Nanobody design against the putative HNH nuclease YajD

The target was YajD, a putative HNH nuclease from Bacillales, and the sequence used may be a single domain of the protein. The binding site spanned a lysine-rich helix near the N-terminus, a mid-chain loop and a proline-containing stretch toward the C-terminus. All structures and binding effects described here were computed, and none was measured.

Target sequence: MNFYKLKIWKNKRVKVLKRDSYECQECKRYGRNRTATTVHHCNPLETHPQWRLESWNLLSLCTTCHDKMHDRNNNVLTTLGEYWRERVTKVSPLPRNISTKQQRTEEEDLFQ

Starting nanobody: EVQLVESGGGLVQAGGSLRLSCVASGITLEDHGMAWYRQPPGNERDWVATIADDDTTYADSVKGRFTVSRDNAKNTLYLQMNSLEPEDTATYYCWDYEDEIWGQGTLVTVSS

Predicted complex (target, then binder):
């Protein structure tokens, strides 16, 4: 079954393009205004199927910038792809995976 | 107001079965991607299953044992859990990808 043919994906794609004003978000970092034509999964479908429909994991890109995210010879993200993956994962509204160094909720609990 | 309310949790012996429900209000559940997550005691929330349109996907740890489904007339998401193991003990949450809202959770305890 092809994920990209799902009605729910097509609707999500449009919502993400509208969120991003139909502008390529990578070109925008360089002050360029290019129309976005693709919605990219920053954490790829194959490794993070649970995030396929998460708006925070989705990024509007033009075709040129989308091609820069993938190293197709090695089937991995490029350095630029990894930059966006890390950036969007940092701001995810989902519960964070816990490491003992990062779970410092005691600072908020100091007021208990 | 969008609300998700889980139910159906309880205490069950290993090898047993439970069906969880997530009743949605304020949305038409069929138009949304929905997921089940679970949070074992003292751990982060882990993804369990996703349903979008007619497509279902599962975490490897539950494939073949759990089935996600929905009843559109009742606006309810289900998780059928079979062959339960003590490692399935967790609070189970439904998640709405569109509204980014959790239910309050339902506790499942699997005794050995």

Numbering runs sequentially along each chain, without an antibody scheme. At the start, the binder's CDR2 lay against target L6, K7 and I8, its CDR3 reached target K12, K15 and the region around E54, and its framework covered target P49, Q50, L94 and P95. Each variant was made from, and compared with, the best design up to that point, called the parent sequence.

Per the model, H32S in CDR1 probably lowered affinity by a large margin. The histidine had only grazed target I8, yet with serine the complex could not be placed confidently. So light a contact does not explain the loss, though the ring may have supported the loop's shape.

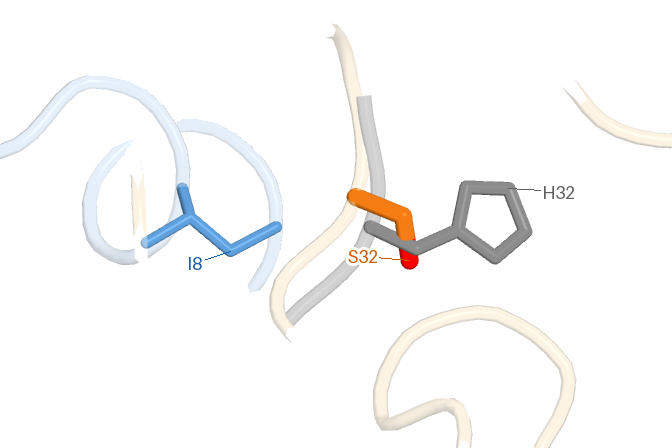
H32S near target I8, with the old side chain in gray, the new one in orange and target residues in blue. Each close-up shows one of several predicted models, with close polar atoms joined by dashes; only those that persist from model to model count as bonds in the text.

Scoring E30D with H32R, both in CDR1, suggested much poorer binding. Both original residues had merely brushed target I8, and the variant had no reliable pose. The edits could not be separated, although the result was again consistent with a structural role for the binder's histidine.

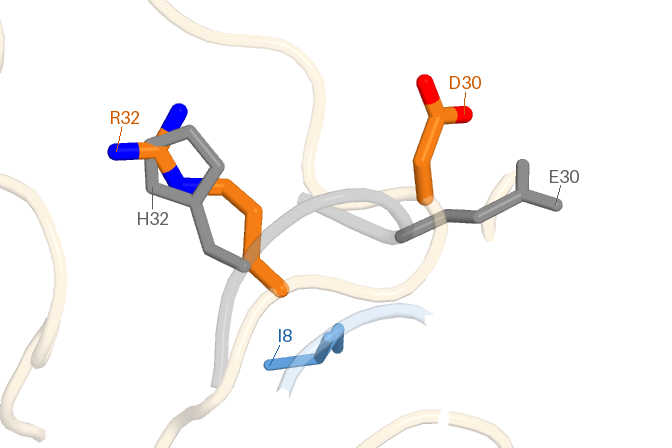
E30D and H32R near target I8, with the variant laid onto the parent's pose.

The thing to know about Y97S in CDR3 is that it strengthened the predicted interaction. The tyrosine had packed against target L53 and E54, hydrogen-bonded to the backbone of target Q50, and used its own backbone to bond to target K12. Serine kept only faint contact with L53 and E54. Elsewhere, binder W95 gained packing on target P93, while binder D53 lost its packing on target K7. Removing the bulky ring may have let CDR3 settle more comfortably. This variant became the parent sequence.

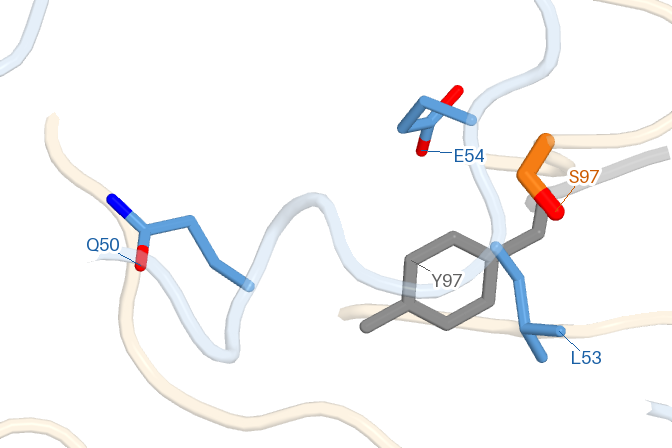
Y97S beside target Q50, L53 and E54.

The computed binding call for D53V in CDR2 was a large loss. The aspartate had packed on target I8 and hydrogen-bonded to the backbone of target K7 and I8, whereas valine made no consistent contact. Backbone amides at the start of a helix often need an outside acceptor, which a hydrocarbon side chain cannot supply.

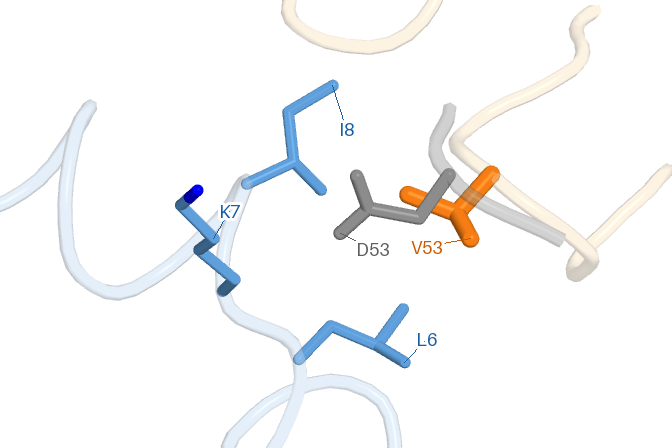
D53V beside target L6, K7 and I8.

The binder was next altered by G33P in CDR1, and its modelled grip stayed about as it was. Proline packed against target I8 and L53, which glycine had scarcely reached. The added nonpolar contact brought no net benefit, and the edit was not kept.

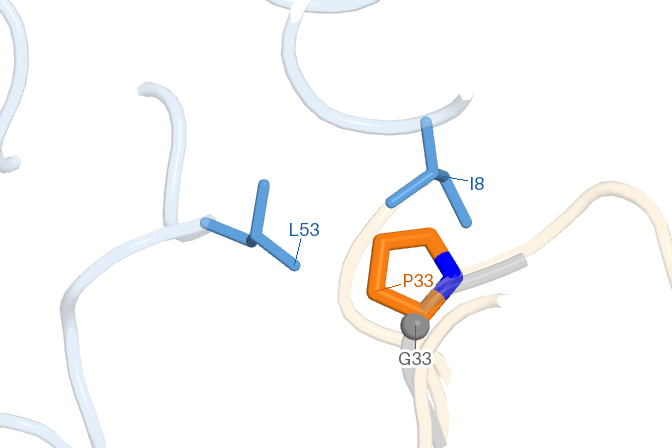
G33P with target I8 and L53.

Introducing T50D into CDR2 greatly decreased predicted affinity. Threonine had packed on target R52, and aspartate formed a salt bridge with it, but the pose shifted. Binder W95 gained packing on target L53, and the backbones of binder S97 and E98 bonded to target K12 and K15, respectively. However, W95 lost its hydrogen bond to target E54 and its packing on target P93, and binder D53 stopped packing on target I8. The new ion pair apparently did not repay that disruption.

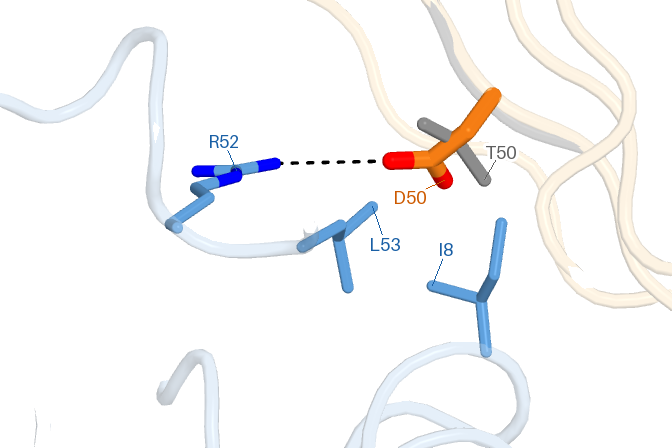
T50D with target I8, R52 and L53, with the old binder laid onto the new pose.

Per the model, T57I in CDR2 together with S97D in CDR3 probably lowered affinity sharply. The threonine had been in marginal contact with target P49 and R52, and the serine with target L53 and E54. No dependable pose emerged. A carboxylate near E54 could be repelled, but this variant did not isolate either edit.

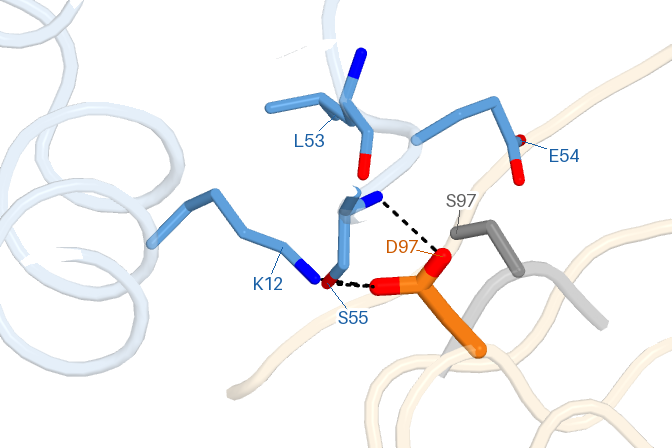
S97D with target K12, L53, E54 and S55.

Scoring E98D in CDR3 suggested essentially unchanged binding. Aspartate preserved the glutamate's salt bridges to target K12 and K15, presumably because flexible lysines can follow a shorter acid. The parent sequence retained glutamate.

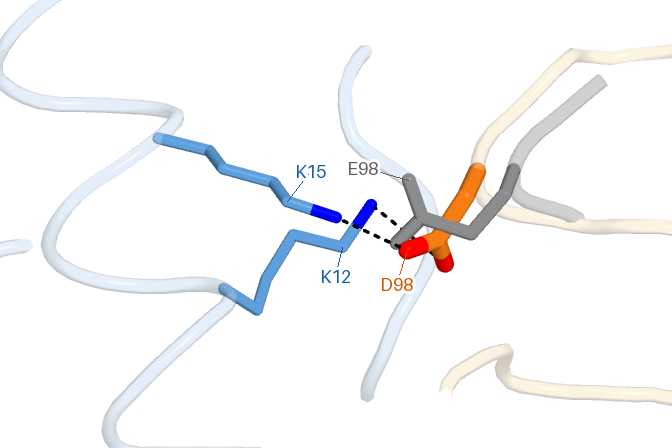
E98D facing target K12 and K15.

The thing to know about T56Y in CDR2 combined with S97Y in CDR3 is that it weakened the modelled interaction. Binder position 56 had no lasting target contact before or after. The restored tyrosine at 97 again bonded to the backbone of target Q50 and packed on target L53 and E54, but the pose moved and binder W95 lost its contact with target P93. This mirrored the Y97S result, although T56Y may also have contributed.

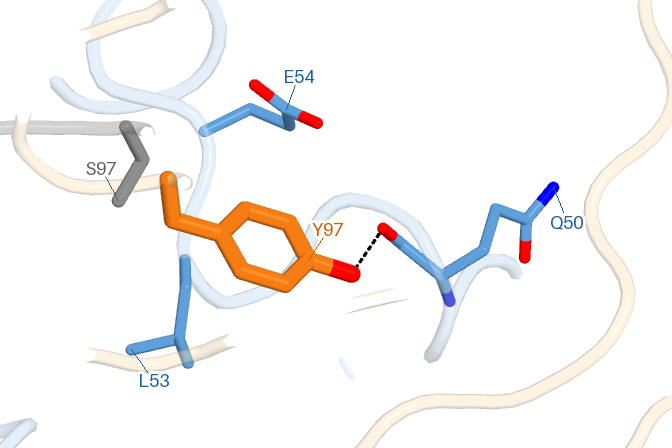
S97Y beside target Q50, L53 and E54.

The predicted binding call for E98I was a heavy loss. Isoleucine removed the charge that had paired with target K12 and K15, and the model could no longer dock the binder with confidence. Those salt bridges probably helped hold CDR3 in place.

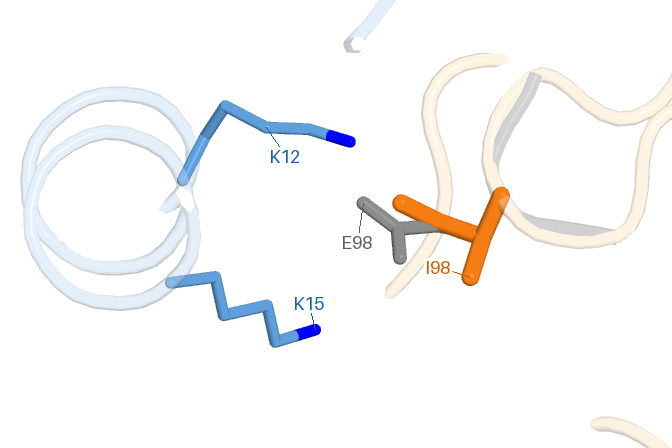
E98I near target K12 and K15, with the variant laid onto the parent's pose.

With G33D in CDR1, the binder's computed grip loosened. Glycine had lightly touched target I8 and L53. Aspartate packed on I8 and hydrogen-bonded to target N11, but in a different pose. Given that proline was tolerated, a charge beside these nonpolar residues was a likelier problem than added size alone.

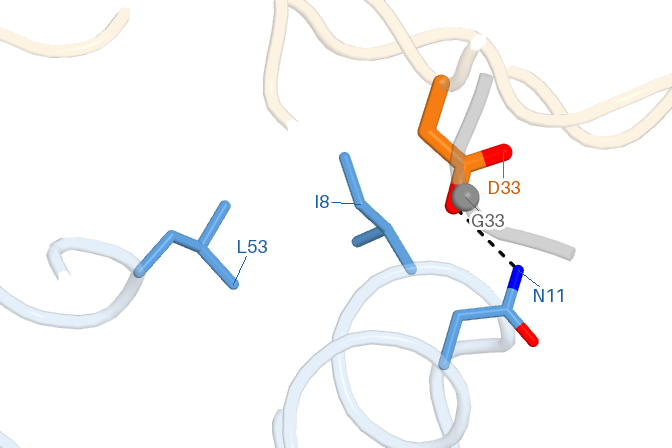
G33D with target I8, N11 and L53.

Introducing D31E and G33T into CDR1 decreased expected affinity severely. Both original residues had skimmed target I8, and the glycine also target L53, while the variant yielded no trustworthy pose. These slight contacts did not account for the loss, and neither edit could be singled out.

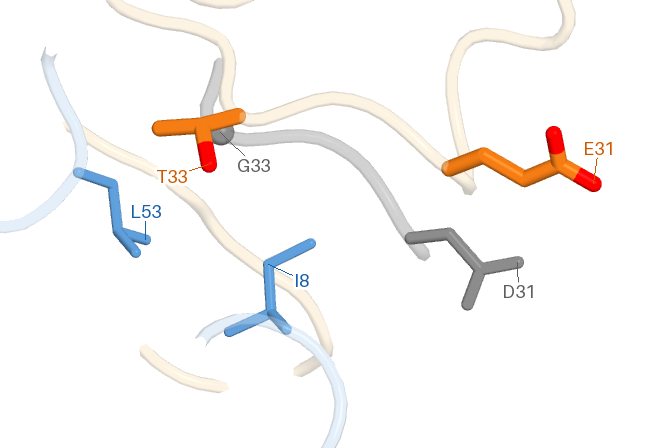
D31E and G33T near target I8 and L53.

Per the model, S97P in CDR3 probably lowered affinity. Proline packed on target E54, where serine had only grazed it and target L53, but binder A52 lost its packing on target I8. Proline lacks both a hydroxyl and a backbone NH, and its rigidity may have changed how the binder sat.

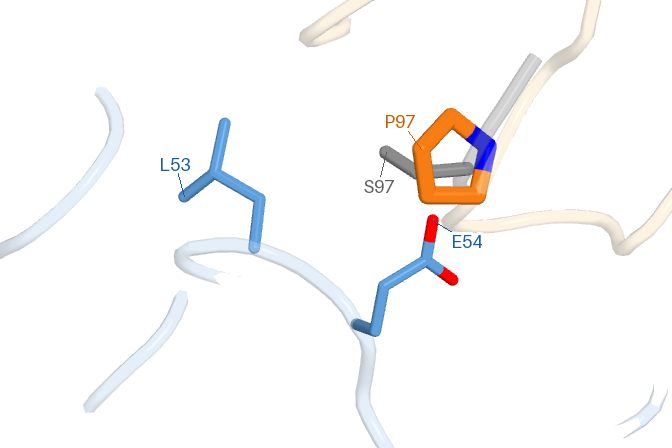
S97P beside target L53 and E54.

Scoring E98W suggested poorer binding. Tryptophan gave up the salt bridges to target K12 and K15, packing instead against both lysines and target N11 and bonding to K15 through its backbone. Binder S97 gained a backbone hydrogen bond to K12, while binder W95 lost target P93. A broad ring lying along the lysines may explain why this cost less than isoleucine, but it did not replace the charge.

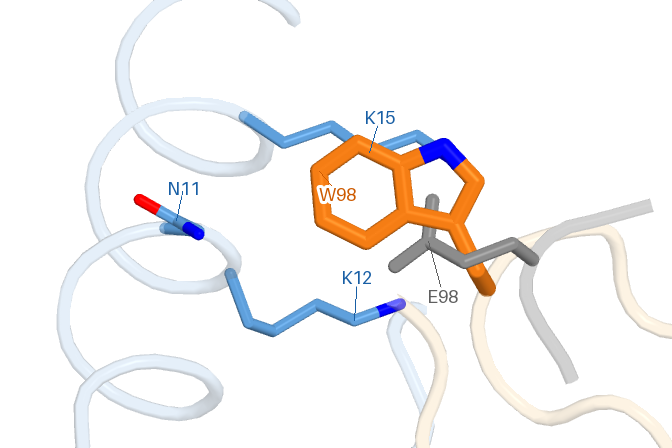
E98W against target N11, K12 and K15.

The thing to know about D53L in CDR2 with E100M in CDR3 is that it greatly weakened the predicted interaction. Leucine still packed on target I8 but lost the hydrogen bonds to the backbone of target K7 and I8. Methionine removed a like charge near target E54 and only brushed target S55, W56 and P93. The valine result made the lost bonds a plausible cause, though the edits were not separated.

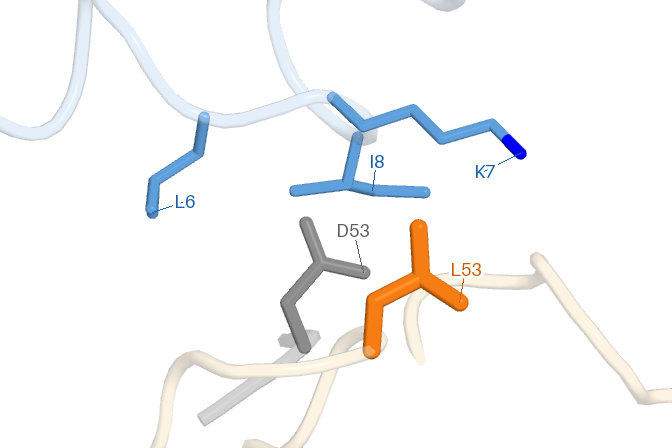
D53L beside target L6, K7 and I8.

The modelled binding call for T50K in CDR2 was a large loss. Where threonine had packed on target R52, lysine contacted target Q50, R52 and L53 and formed a salt bridge with target E54. The added contacts do not explain the outcome. Since both charges fared badly here, the position may be too enclosed for a charged group.

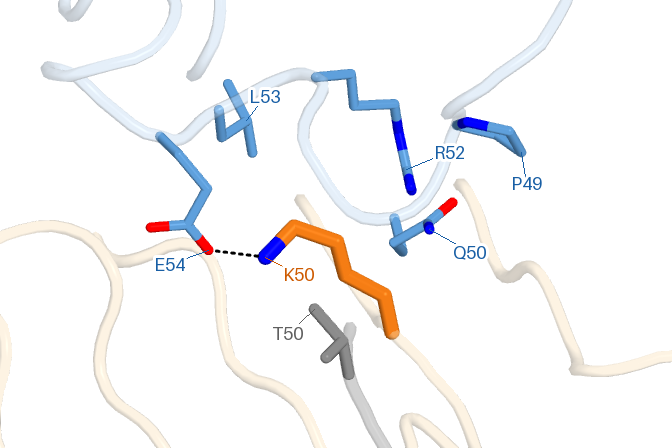
T50K among target P49, Q50, R52, L53 and E54.

The binder was then altered by D53N and T57I, both in CDR2, and its predicted grip tightened. Asparagine kept the packing on target I8 and the hydrogen bond to its backbone, though not the bond to target K7 in this model. Isoleucine packed on target P49 and R52, which threonine had hardly reached, while binder A52 lost its packing on I8. A retained acceptor and added nonpolar contact offered a reasonable explanation, but neither edit was tested alone. Both entered the parent sequence, which suggested that S97D had been the problem in the earlier T57I variant.

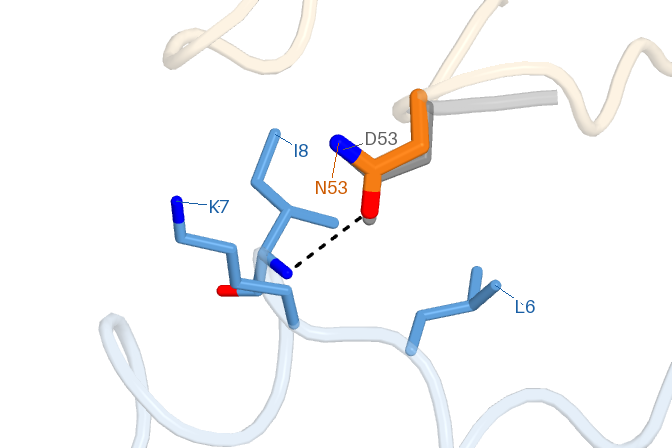
D53N beside target L6, K7 and I8.

Introducing E98N and E100F into CDR3 markedly decreased computed affinity, and no confident pose was found. The pair removed both the salt bridges to target K12 and K15 and the like charge near target E54. The loss agreed with the other uncharged replacements at binder position 98, leaving the phenylalanine's own effect unknown.

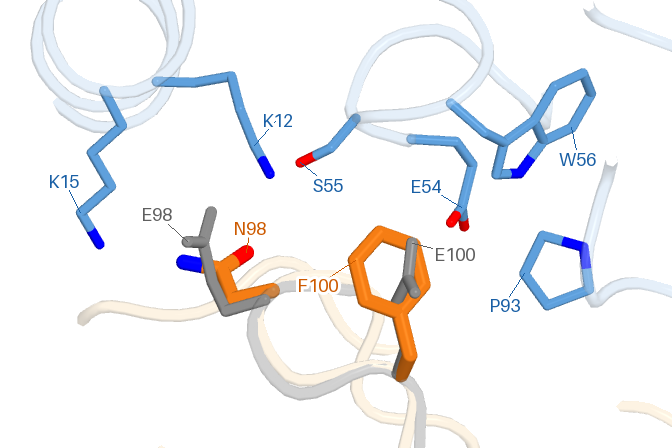
E98N and E100F with target K12, K15, E54, S55, W56 and P93, with the variant laid onto the parent's pose.

Per the model, T50S in CDR2 probably boosted affinity. In this parent sequence the threonine only grazed target Q50, and serine made no persistent target contact. Direct contacts therefore did not explain the gain, although a smaller neutral side chain may have let its neighbors fit better. The edit was kept.

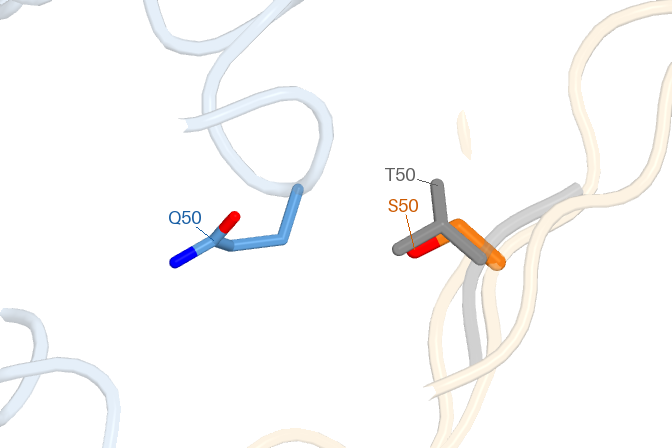
T50S near target Q50.

That variant was the best design overall, carrying T50S, D53N, T57I and Y97S. It was predicted to bind far better than the starting nanobody, with a confidently modelled interface.

Final design: EVQLVESGGGLVQAGGSLRLSCVASGITLEDHGMAWYRQPPGNERDWVASIANDDTIYADSVKGRFTVSRDNAKNTLYLQMNSLEPEDTATYYCWDSEDEIWGQGTLVTVSS

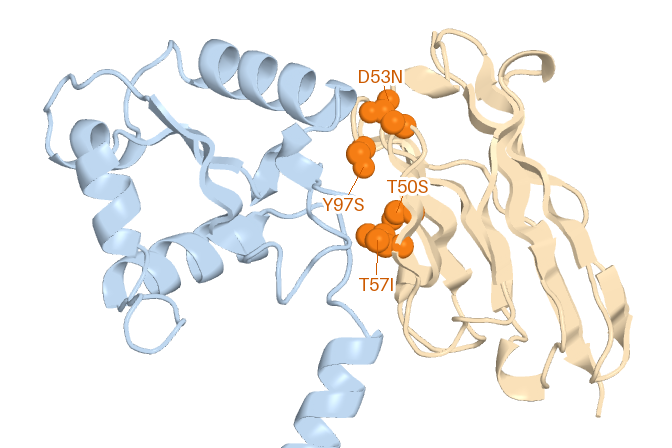
The whole final complex, with the target in pale blue, the binder in pale orange and the side chains that differ from the start as orange spheres.

The predictions favored a hydrogen-bond acceptor, asparagine or aspartate, at binder position 53, where N53 bonded to the backbone of both target K7 and I8 in the final model. They also favored glutamate or aspartate at binder position 98, facing target K12 and K15. Serine was preferred at binder positions 50 and 97, the latter finally packing on target L53 and hydrogen-bonding to target E54. Isoleucine at binder position 57 suited target P49 and R52, although its benefit was seen only alongside D53N.

The rest of the interface rested on unedited residues. Binder W95 bonded to target E54 and packed on target P93 and L94, while framework Y37, R45, W47 and W102 covered target Q50, L94 and P95. Binder A52 packed on target I8, and binder D55 packed on target L6 and formed a salt bridge with target R52.

On the binder, the predictions argued against aliphatic residues at 53, uncharged residues at 98, either charge at 50, tyrosine or proline at 97, aspartate at 33 and replacement of H32. Binder E100 remained near the like charge of target E54, but was only ever changed alongside another edit, so relieving that repulsion remained an open question.